# Nanobody variants against a putative integron gene cassette protein

The target is a bacterial putative integron gene cassette protein.

Target sequence: MMTTARDVAEWMAAQFATTTYIYQETIVYKIKNEFGADFVYSNASGNLAIGKDVLKEFRKLTEGVVIWERSEKAWRKLRPNETYKGRQAD

Starting nanobody, numbered sequentially along the chain: EVQLVESGGGLVQPGGSLTLSCAASGFTFSDYFEAWYRQAPGKKRELVAFITLSGGGNYMDSVKGRFTISRDNAKNSVYLQMNSLRAEDTAVYYCAAFDVRYVTFSWGQGTLVTVSS

Predicted structure:
Amino acid sequence: MMTTARDVAEWMAAQFATTTYIYQETIVYKIKNEFGADFVYSNASGNLAIGKDVLKEFRKLTEGVVIWERSEKAWRKLRPNETYKGRQAD
Amino acid sequence: EVQLVESGGGLVQPGGSLTLSCAASGFTFSDYFEAWYRQAPGKKRELVAFITLSGGGNYMDSVKGRFTISRDNAKNSVYLQMNSLRAEDTAVYYCAAFDVRYVTFSWGQGTLVTVSS
Repeated sequence: MMTTARDVAEWMAAQFATTTYIYQETIVYKIKNEFGADFVYSNASGNLAIGKDVLKEFRKLTEGVVIWERSEKAWRKLRPNETYKGRQAD
Repeated sequence: EVQLVESGGGLVQPGGSLTLSCAASGFTFSDYFEAWYRQAPGKKRELVAFITLSGGGNYMDSVKGRFTISRDNAKNSVYLQMNSLRAEDTAVYYCAAFDVRYVTFSWGQGTLVTVSS
């Protein structure tokens, strides 16, 4: 059975069942450990980053519901009083 | 009304097997992926296994090779086959359904699995 980038993205979204924030610097190591090196890469700065195909699928899956909060360097769901204005918030 | 009902928990000796079942109702099952979580006393609820919309299973490291998640869309049911059970597997097991459209979760009430001599 072959794990796909979509499978990893679904696993990422599932973390919201037990957490408010998905921190990029934490989740990337969990992805490597759970699914292997094919879903992460070393970026130009030498830091471990989530695979581009995984992020593409995660964005599709969570469109309109999940945003990137720049100050936390993490994803979270929109709060009840927020209107979706794009993928990012400060 | 969305409902998830777990069954199949119980007392079993180390090395034994159990099959957990989760019957789902009140939503279109094919729009959800399903998972089993567990929570041991004094510990956080943790993901044990999940099955994607494509039918792929994924497992935490400590259960790989021993647990198998499966889904029967015609019966709106999800199963967790647990083999070679260990004392560390003792927990309340929860079925969860994830609505991919809204990133929302529905939970069952849990079924207790006790692995003890």

All structures and binding outcomes here come from evaluating computer models, and none is measured.

## L53T and G56N

Q: In the binder's CDR2, L53 hydrogen-bonds to target E10 through its backbone, and G56 grazes target M1. What do L53T and G56N do?

A: The variant is predicted to bind much more tightly and becomes the parent, the design carried forward. T53 adds packing and a side-chain hydrogen bond to target E10, while N56 bonds to target D7 and the M2 backbone. Small polar groups probably suit this acidic helix face, though neither substitution is tested alone.

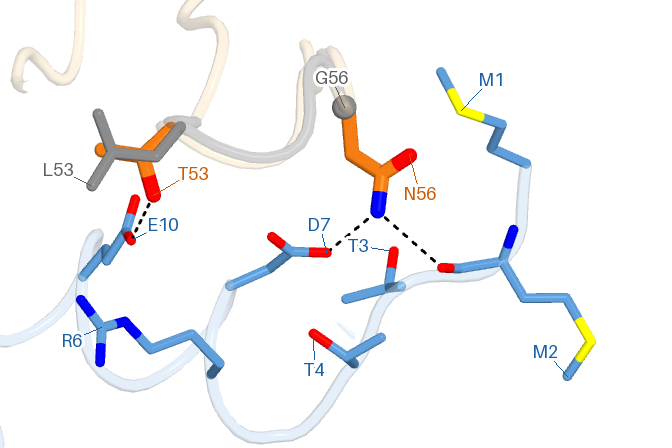
G56N and L53T near target M1, M2, D7 and E10, with old side chains gray, new ones orange and target residues blue. The close-ups each come from a single predicted structure, whose polar contacts are dashed; the discussion ignores those that don't recur across predictions.

## S54K, N56Y and N58A

Q: Binder S54 and N56 hydrogen-bond to target D7, and N58 rests on target F35. How does a variant with S54K, N56Y and N58A fare?

A: Predicted binding is reduced, so the parent stays. Y56 lies against target T3, D7 and F35, but K54 and A58 make little contact. The lost hydrogen bonds may outweigh the new packing.

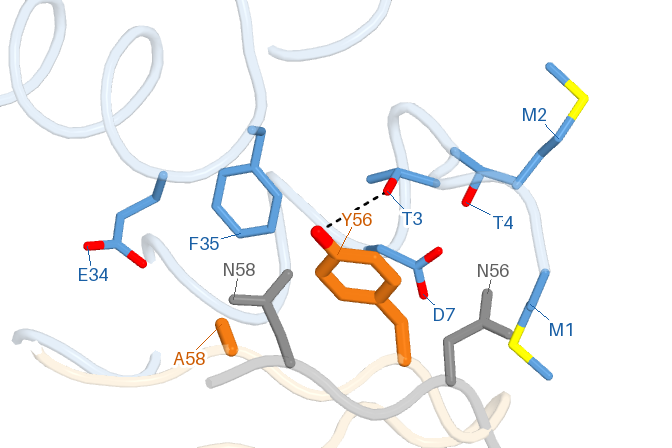
N56Y and N58A beside target T3, D7 and F35.

## F33D and T53S

Q: F33 in CDR1 covers target E10, W11 and A14, and binder T53 bonds to E10. What follows from F33D and T53S?

A: Predicted binding is far weaker, and neither substitution is kept. No reliable binding position emerges. Plausibly, aspartate both removes aromatic packing and repels target E10.

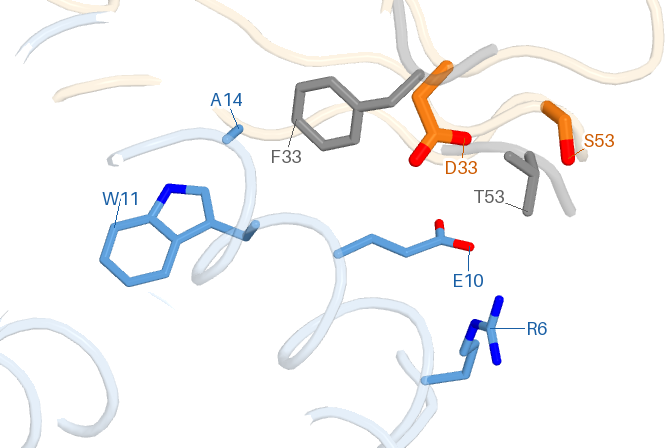
F33D and T53S with target E10, W11 and A14.

## T52H, S54T and N58R

Q: Binder T52 and S54 hydrogen-bond to target D7, while N58 touches target F35. What happens with T52H, S54T and N58R?

A: This variant is predicted to bind much more weakly and is dropped. H52 bonds to target E10 and R58 to the target E34 backbone, but positions 52 and 54 lose their bonds to D7, apparently a poor exchange.

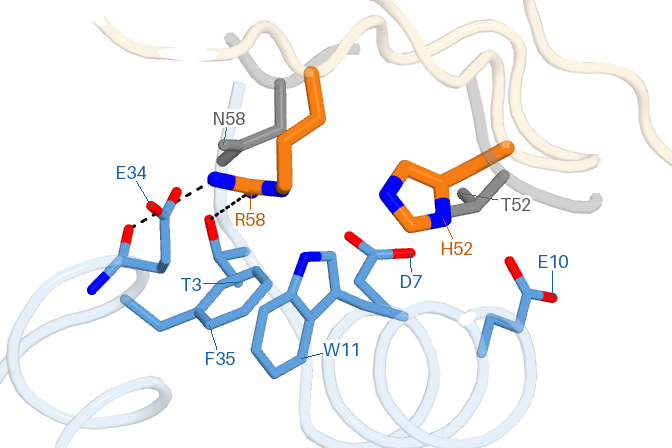
T52H and N58R near target D7, E10, E34 and F35.

## F33D, E34L and V103S

Q: Binder F33 contacts target E10, W11 and A14, and the binder's own E34 has no steady partner. V103 in CDR3 meets target F16, V65 and K77. What do F33D, E34L and V103S change?

A: Predicted binding falls sharply, leaving the parent in place. The complex cannot be modelled confidently, but removing nonpolar side chains from separate patches is a likely cause.

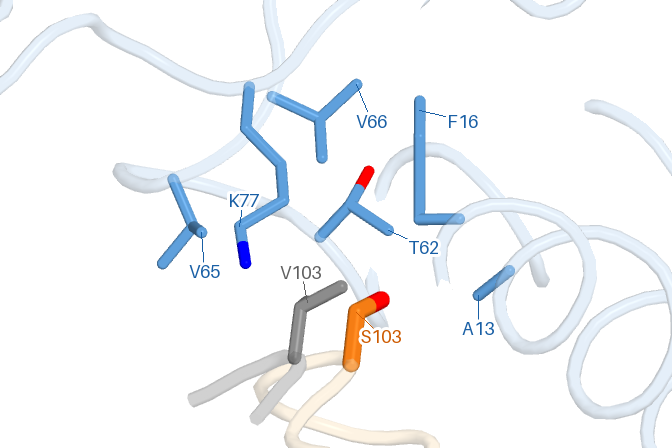
V103S laid onto the parent's pose, near target F16, V65 and K77.

## G57A, Y102R and F105A

Q: G57 in CDR2 makes no steady contact. In CDR3, Y102 brushes target V65, and F105 lies on target A14, F16 and A17. How do G57A, Y102R and F105A compare?

A: Predicted binding is improved, making this the new parent. A57 and R102 add no firm contacts, and A105 touches only target A17. However, binder F98 now reaches A17, and V103 gains target T62 and V66. Removing the ring may let CDR3 settle closer, although the three effects cannot be separated.

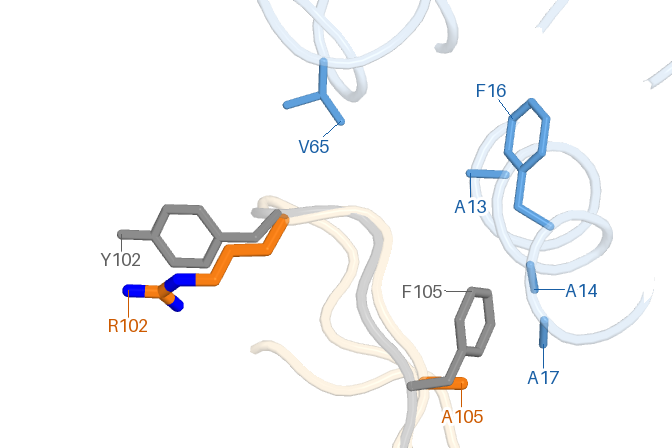
F105A and Y102R with target A14, F16, A17 and V65.

## F29I, N56K and V100L

Q: F29 in CDR1 lacks a steady partner, binder N56 bonds to target M2 and D7, and V100 in CDR3 touches target E10 and L61. What comes of F29I, N56K and V100L?

A: The variant is predicted to bind more tightly and takes over as parent. I29 still has no steady contact. K56 lies along target M1, T3 and D7 without the hydrogen bonds, L100 keeps valine's partners, and binder F98 gains target F16. Positive charge near D7 or a fuller fit by leucine could explain the gain.

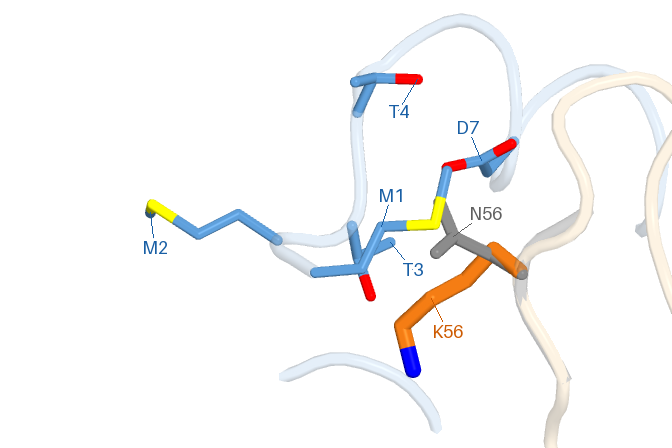
N56K beside target M1, M2, T3 and D7.

## F33K, T53R and G55Y

Q: Binder F33 and T53 both press against target E10, and G55 skims target M1. What is the effect of F33K, T53R and G55Y?

A: Predicted binding is much weaker, and the parent stands. No dependable pose is found. Positive charge near the acidic helix seemingly cannot replace the fit of the original residues.

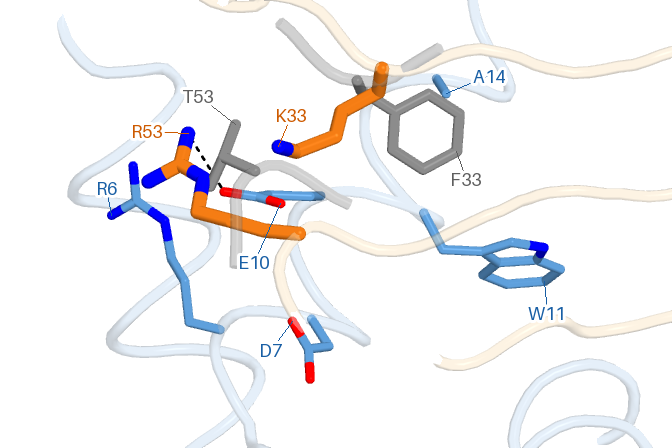
F33K and T53R near target D7, E10, W11 and A14.

## T52N, N58K and L100Y

Q: Binder T52 bonds to target D7, N58 now only grazes target E34 and F35, and L100 meets target E10 and L61. What about T52N, N58K and L100Y?

A: Predicted binding is greatly reduced, so none is kept. N52 retains the bond to D7 but loses its packing, while K58 and Y100 bond to the backbones of target E34 and E10, respectively. These mostly added contacts do not explain the result.

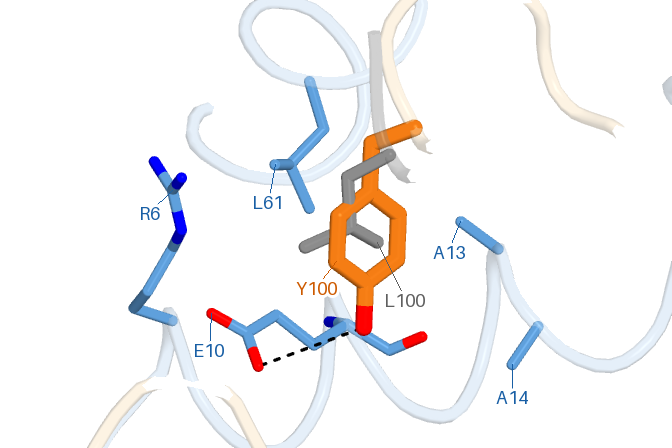
L100Y with target E10, A13 and L61.

## F33N and T104W

Q: Binder F33 spans target E10, W11 and A14, whereas T104 in CDR3 scarcely reaches target K77. How do F33N and T104W perform?

A: The variant is predicted to bind far more weakly and is set aside. N33 hydrogen-bonds to E10 but leaves W11 and A14, and W104 finds no steady partner. A polar bond seems a poor substitute for the ring's coverage.

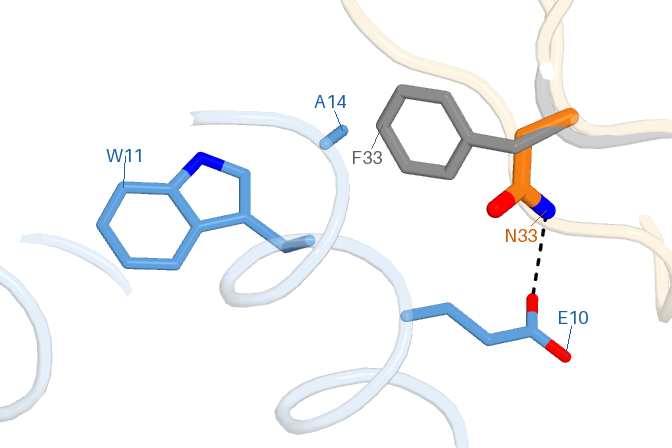
F33N beside target E10, W11 and A14.

## T53E and V103Y

Q: Binder T53 bonds to target E10. Binder V103 sits among target F16, T62, V65, V66 and K77, its backbone bonded to K77. What do T53E and V103Y do?

A: Predicted binding drops steeply, and the parent remains. E53 brings negative charge close to E10. Y103 bonds to the target L61 backbone but loses F16, V66 and K77. Repulsion and an oversized ring probably both contribute.

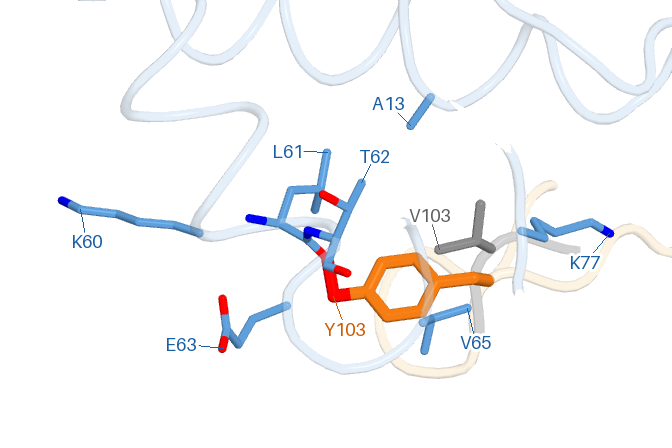
V103Y near target L61, T62, V65 and K77.

## K56N and L100R

Q: Binder K56 lies along target M1, T3 and D7, and L100 against target E10 and L61. Where do K56N and L100R lead?

A: They give much weaker predicted binding and are dropped. N56 recovers its earlier hydrogen bonds, but R100 loses leucine's packing and approaches the positive target R6. Since N56 served in earlier parents, arginine is the likelier cause.

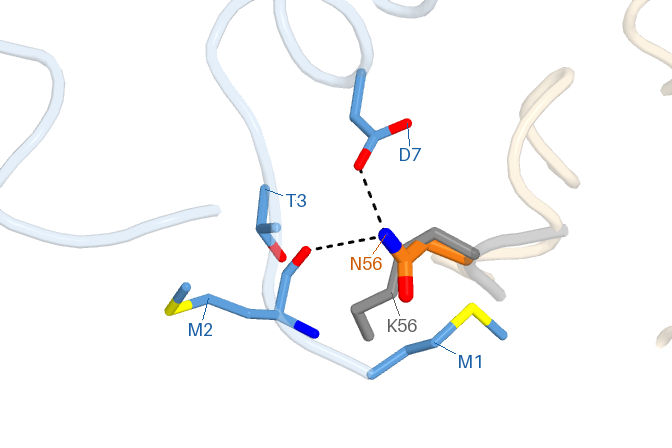
K56N with target M1, M2, T3 and D7.

## F33L, T52K and K56L

Q: Binder F33 covers target E10, W11 and A14, while T52 and K56 contact target D7. What results from F33L, T52K and K56L?

A: Predicted binding is far weaker, so the parent stays. K52 forms a salt bridge with D7, but L33 keeps only E10, L56 keeps only D7, and binder T53 lets go of E10. The longer side chain at 52 may displace CDR2.

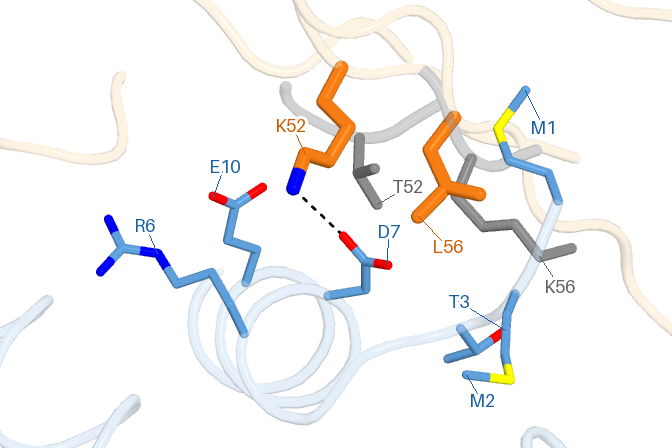
K56L and T52K beside target M1, T3, D7 and E10.

## T53N, F98L and T104D

Q: Binder T53 bonds to target E10, F98 in CDR3 spans target A13, A14, F16 and A17, and T104 brushes target K77. How do T53N, F98L and T104D fare?

A: The variant is predicted to bind much more weakly and is not retained. N53 keeps only its backbone bond, L98 touches only A14, and D104 has no steady contact. Leucine appears too small for this broad nonpolar patch, though position 53 may matter too.

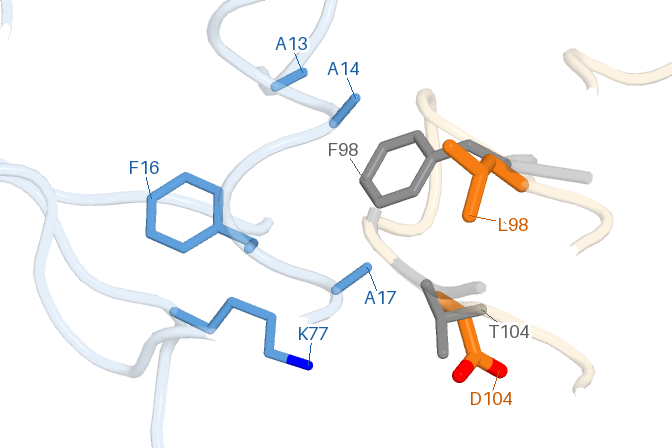
F98L and T104D near target A13, A14, F16, A17 and K77.

## T52A, T53Y and Y59R

Q: In CDR2, T52 bonds to target D7, T53 bonds to target E10, and Y59 grazes target E34. What happens with T52A, T53Y and Y59R?

A: Predicted binding is reduced, and the parent is kept. A52 and Y53 still touch their partners, while R59 makes no steady contact. The missing side-chain hydrogen bonds likely matter, as may binder K56 leaving target T3 and D7.

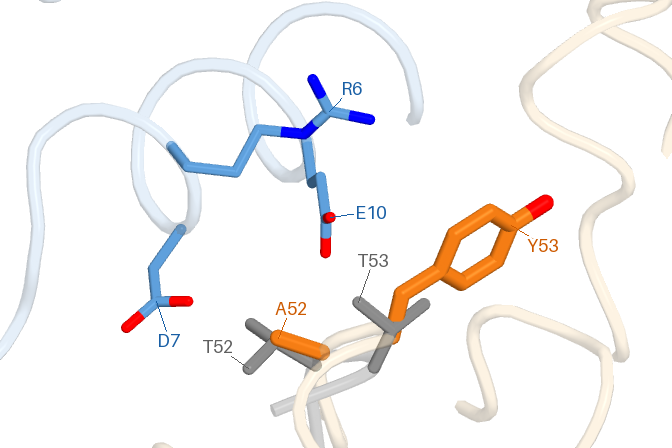
T53Y and T52A with target R6, D7 and E10.

## Y59N and L100D

Q: Binder Y59 lightly touches target E34, and L100 rests on target E10 and L61. What do Y59N and L100D change?

A: Weaker predicted binding leaves the parent in place. N59 remains peripheral, and D100 hardly reaches L61. Binder F98 loses target A13 and F16, and V103 loses its bond to target K77, suggesting that leucine helps seat CDR3.

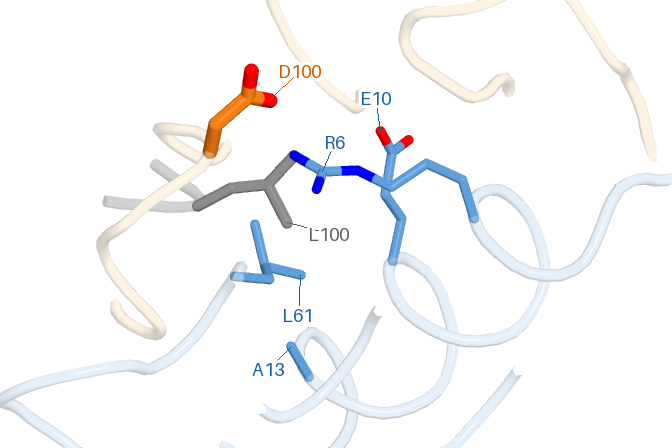
L100D beside target R6, E10, A13 and L61.

## T52F, L100P and A105L

Q: Binder T52 bonds to target D7, L100 meets target E10 and L61, and A105 touches target A17. What follows from T52F, L100P and A105L?

A: Predicted binding is greatly reduced, and the variant is dropped. F52 contacts target D7 and F35 without a hydrogen bond, P100 has no steady partner, and L105 stays on A17. Losses in both loops probably add up.

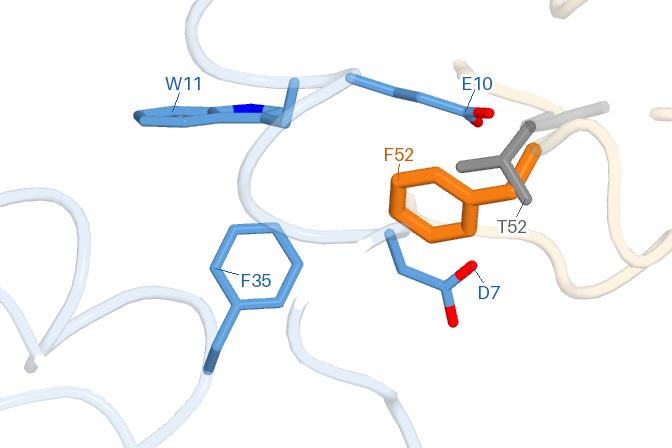
T52F near target D7, E10, W11 and F35.

## Y59R, L100R and A105G

Q: Binder Y59 skims target E34, L100 contacts target E10 and L61, and A105 rests on target A17. How do Y59R, L100R and A105G compare?

A: This variant is predicted to bind far more weakly, so the parent stands. R59 stays marginal, G105 loses A17, and R100 again sits near target R6. The recurrence points to charge repulsion and lost packing at position 100.

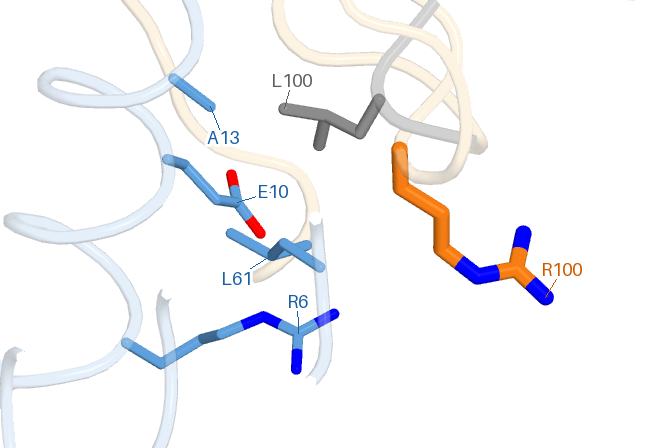
L100R with target R6, E10, A13 and L61.

## T53Q, L100I and R102G

Q: Binder T53 bonds to target E10, L100 lies against target E10 and L61, and R102 brushes target V65. What comes of T53Q, L100I and R102G?

A: Predicted binding is much weaker, and none is kept. Q53 retains only the backbone bond, I100 merely grazes target R6 and L61, and G102 has no steady contact. Binder F33 also loses target W11 and A14. Side-chain shape may therefore matter as well as polarity.

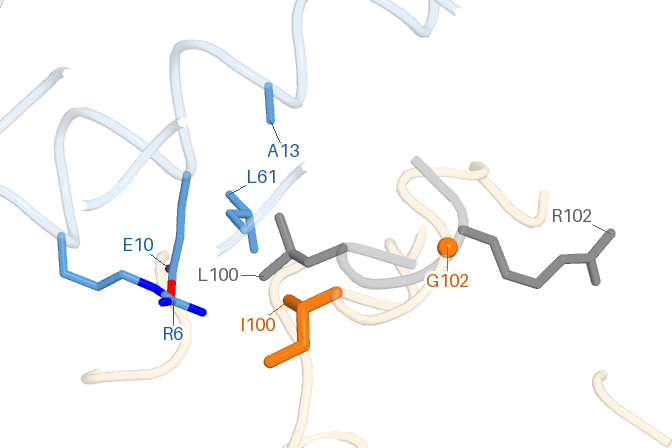
L100I and R102G near target R6, E10, A13 and L61.

## The best design and what the target wants

The best design is the parent formed by F29I, N56K and V100L. Relative to the start it carries F29I, L53T, G56K, G57A, V100L, Y102R and F105A, and it is predicted to bind much more tightly, with a confidently modelled interface.

Final sequence: EVQLVESGGGLVQPGGSLTLSCAASGFTISDYFEAWYRQAPGKKRELVAFITTSGKANYMDSVKGRFTISRDNAKNSVYLQMNSLRAEDTAVYYCAAFDLRRVTASWGQGTLVTVSS

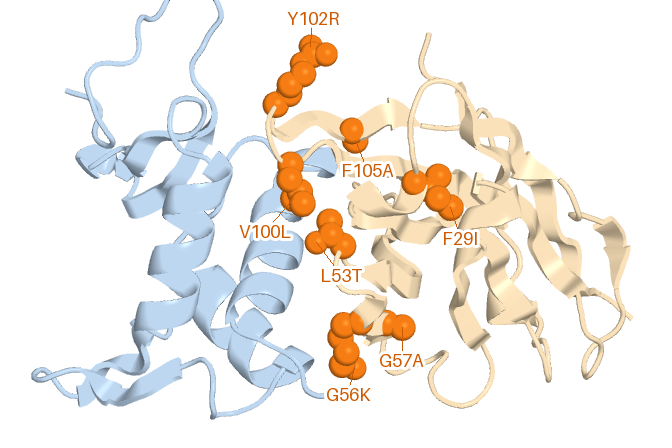
The whole final complex, with the target pale blue, the binder pale orange and side chains that differ from the start as orange spheres.

At the target's acidic D7 and E10, the predictions favor small hydroxyl side chains: binder T52, T53 and S54, with lysine or asparagine at 56. On the nonpolar helix surfaces they favor aromatic rings, with binder F33 on target W11 and A14, and F98 across target A13, A14, F16 and A17. Binder Y37, F50 and W107 add packing but are never varied.

Elsewhere in CDR3, they favor leucine at 100 against target L61 and a compact valine at 103, its backbone bonded to the target strand at K77. Alanine suffices at 105.

Because substitutions come in groups, lessons about single positions remain inferences. The predictions argue against replacing binder F33 or F98, placing bulky residues at 52, 53 or 103, adding acids beside target E10, and putting charge at 100, especially arginine near target R6.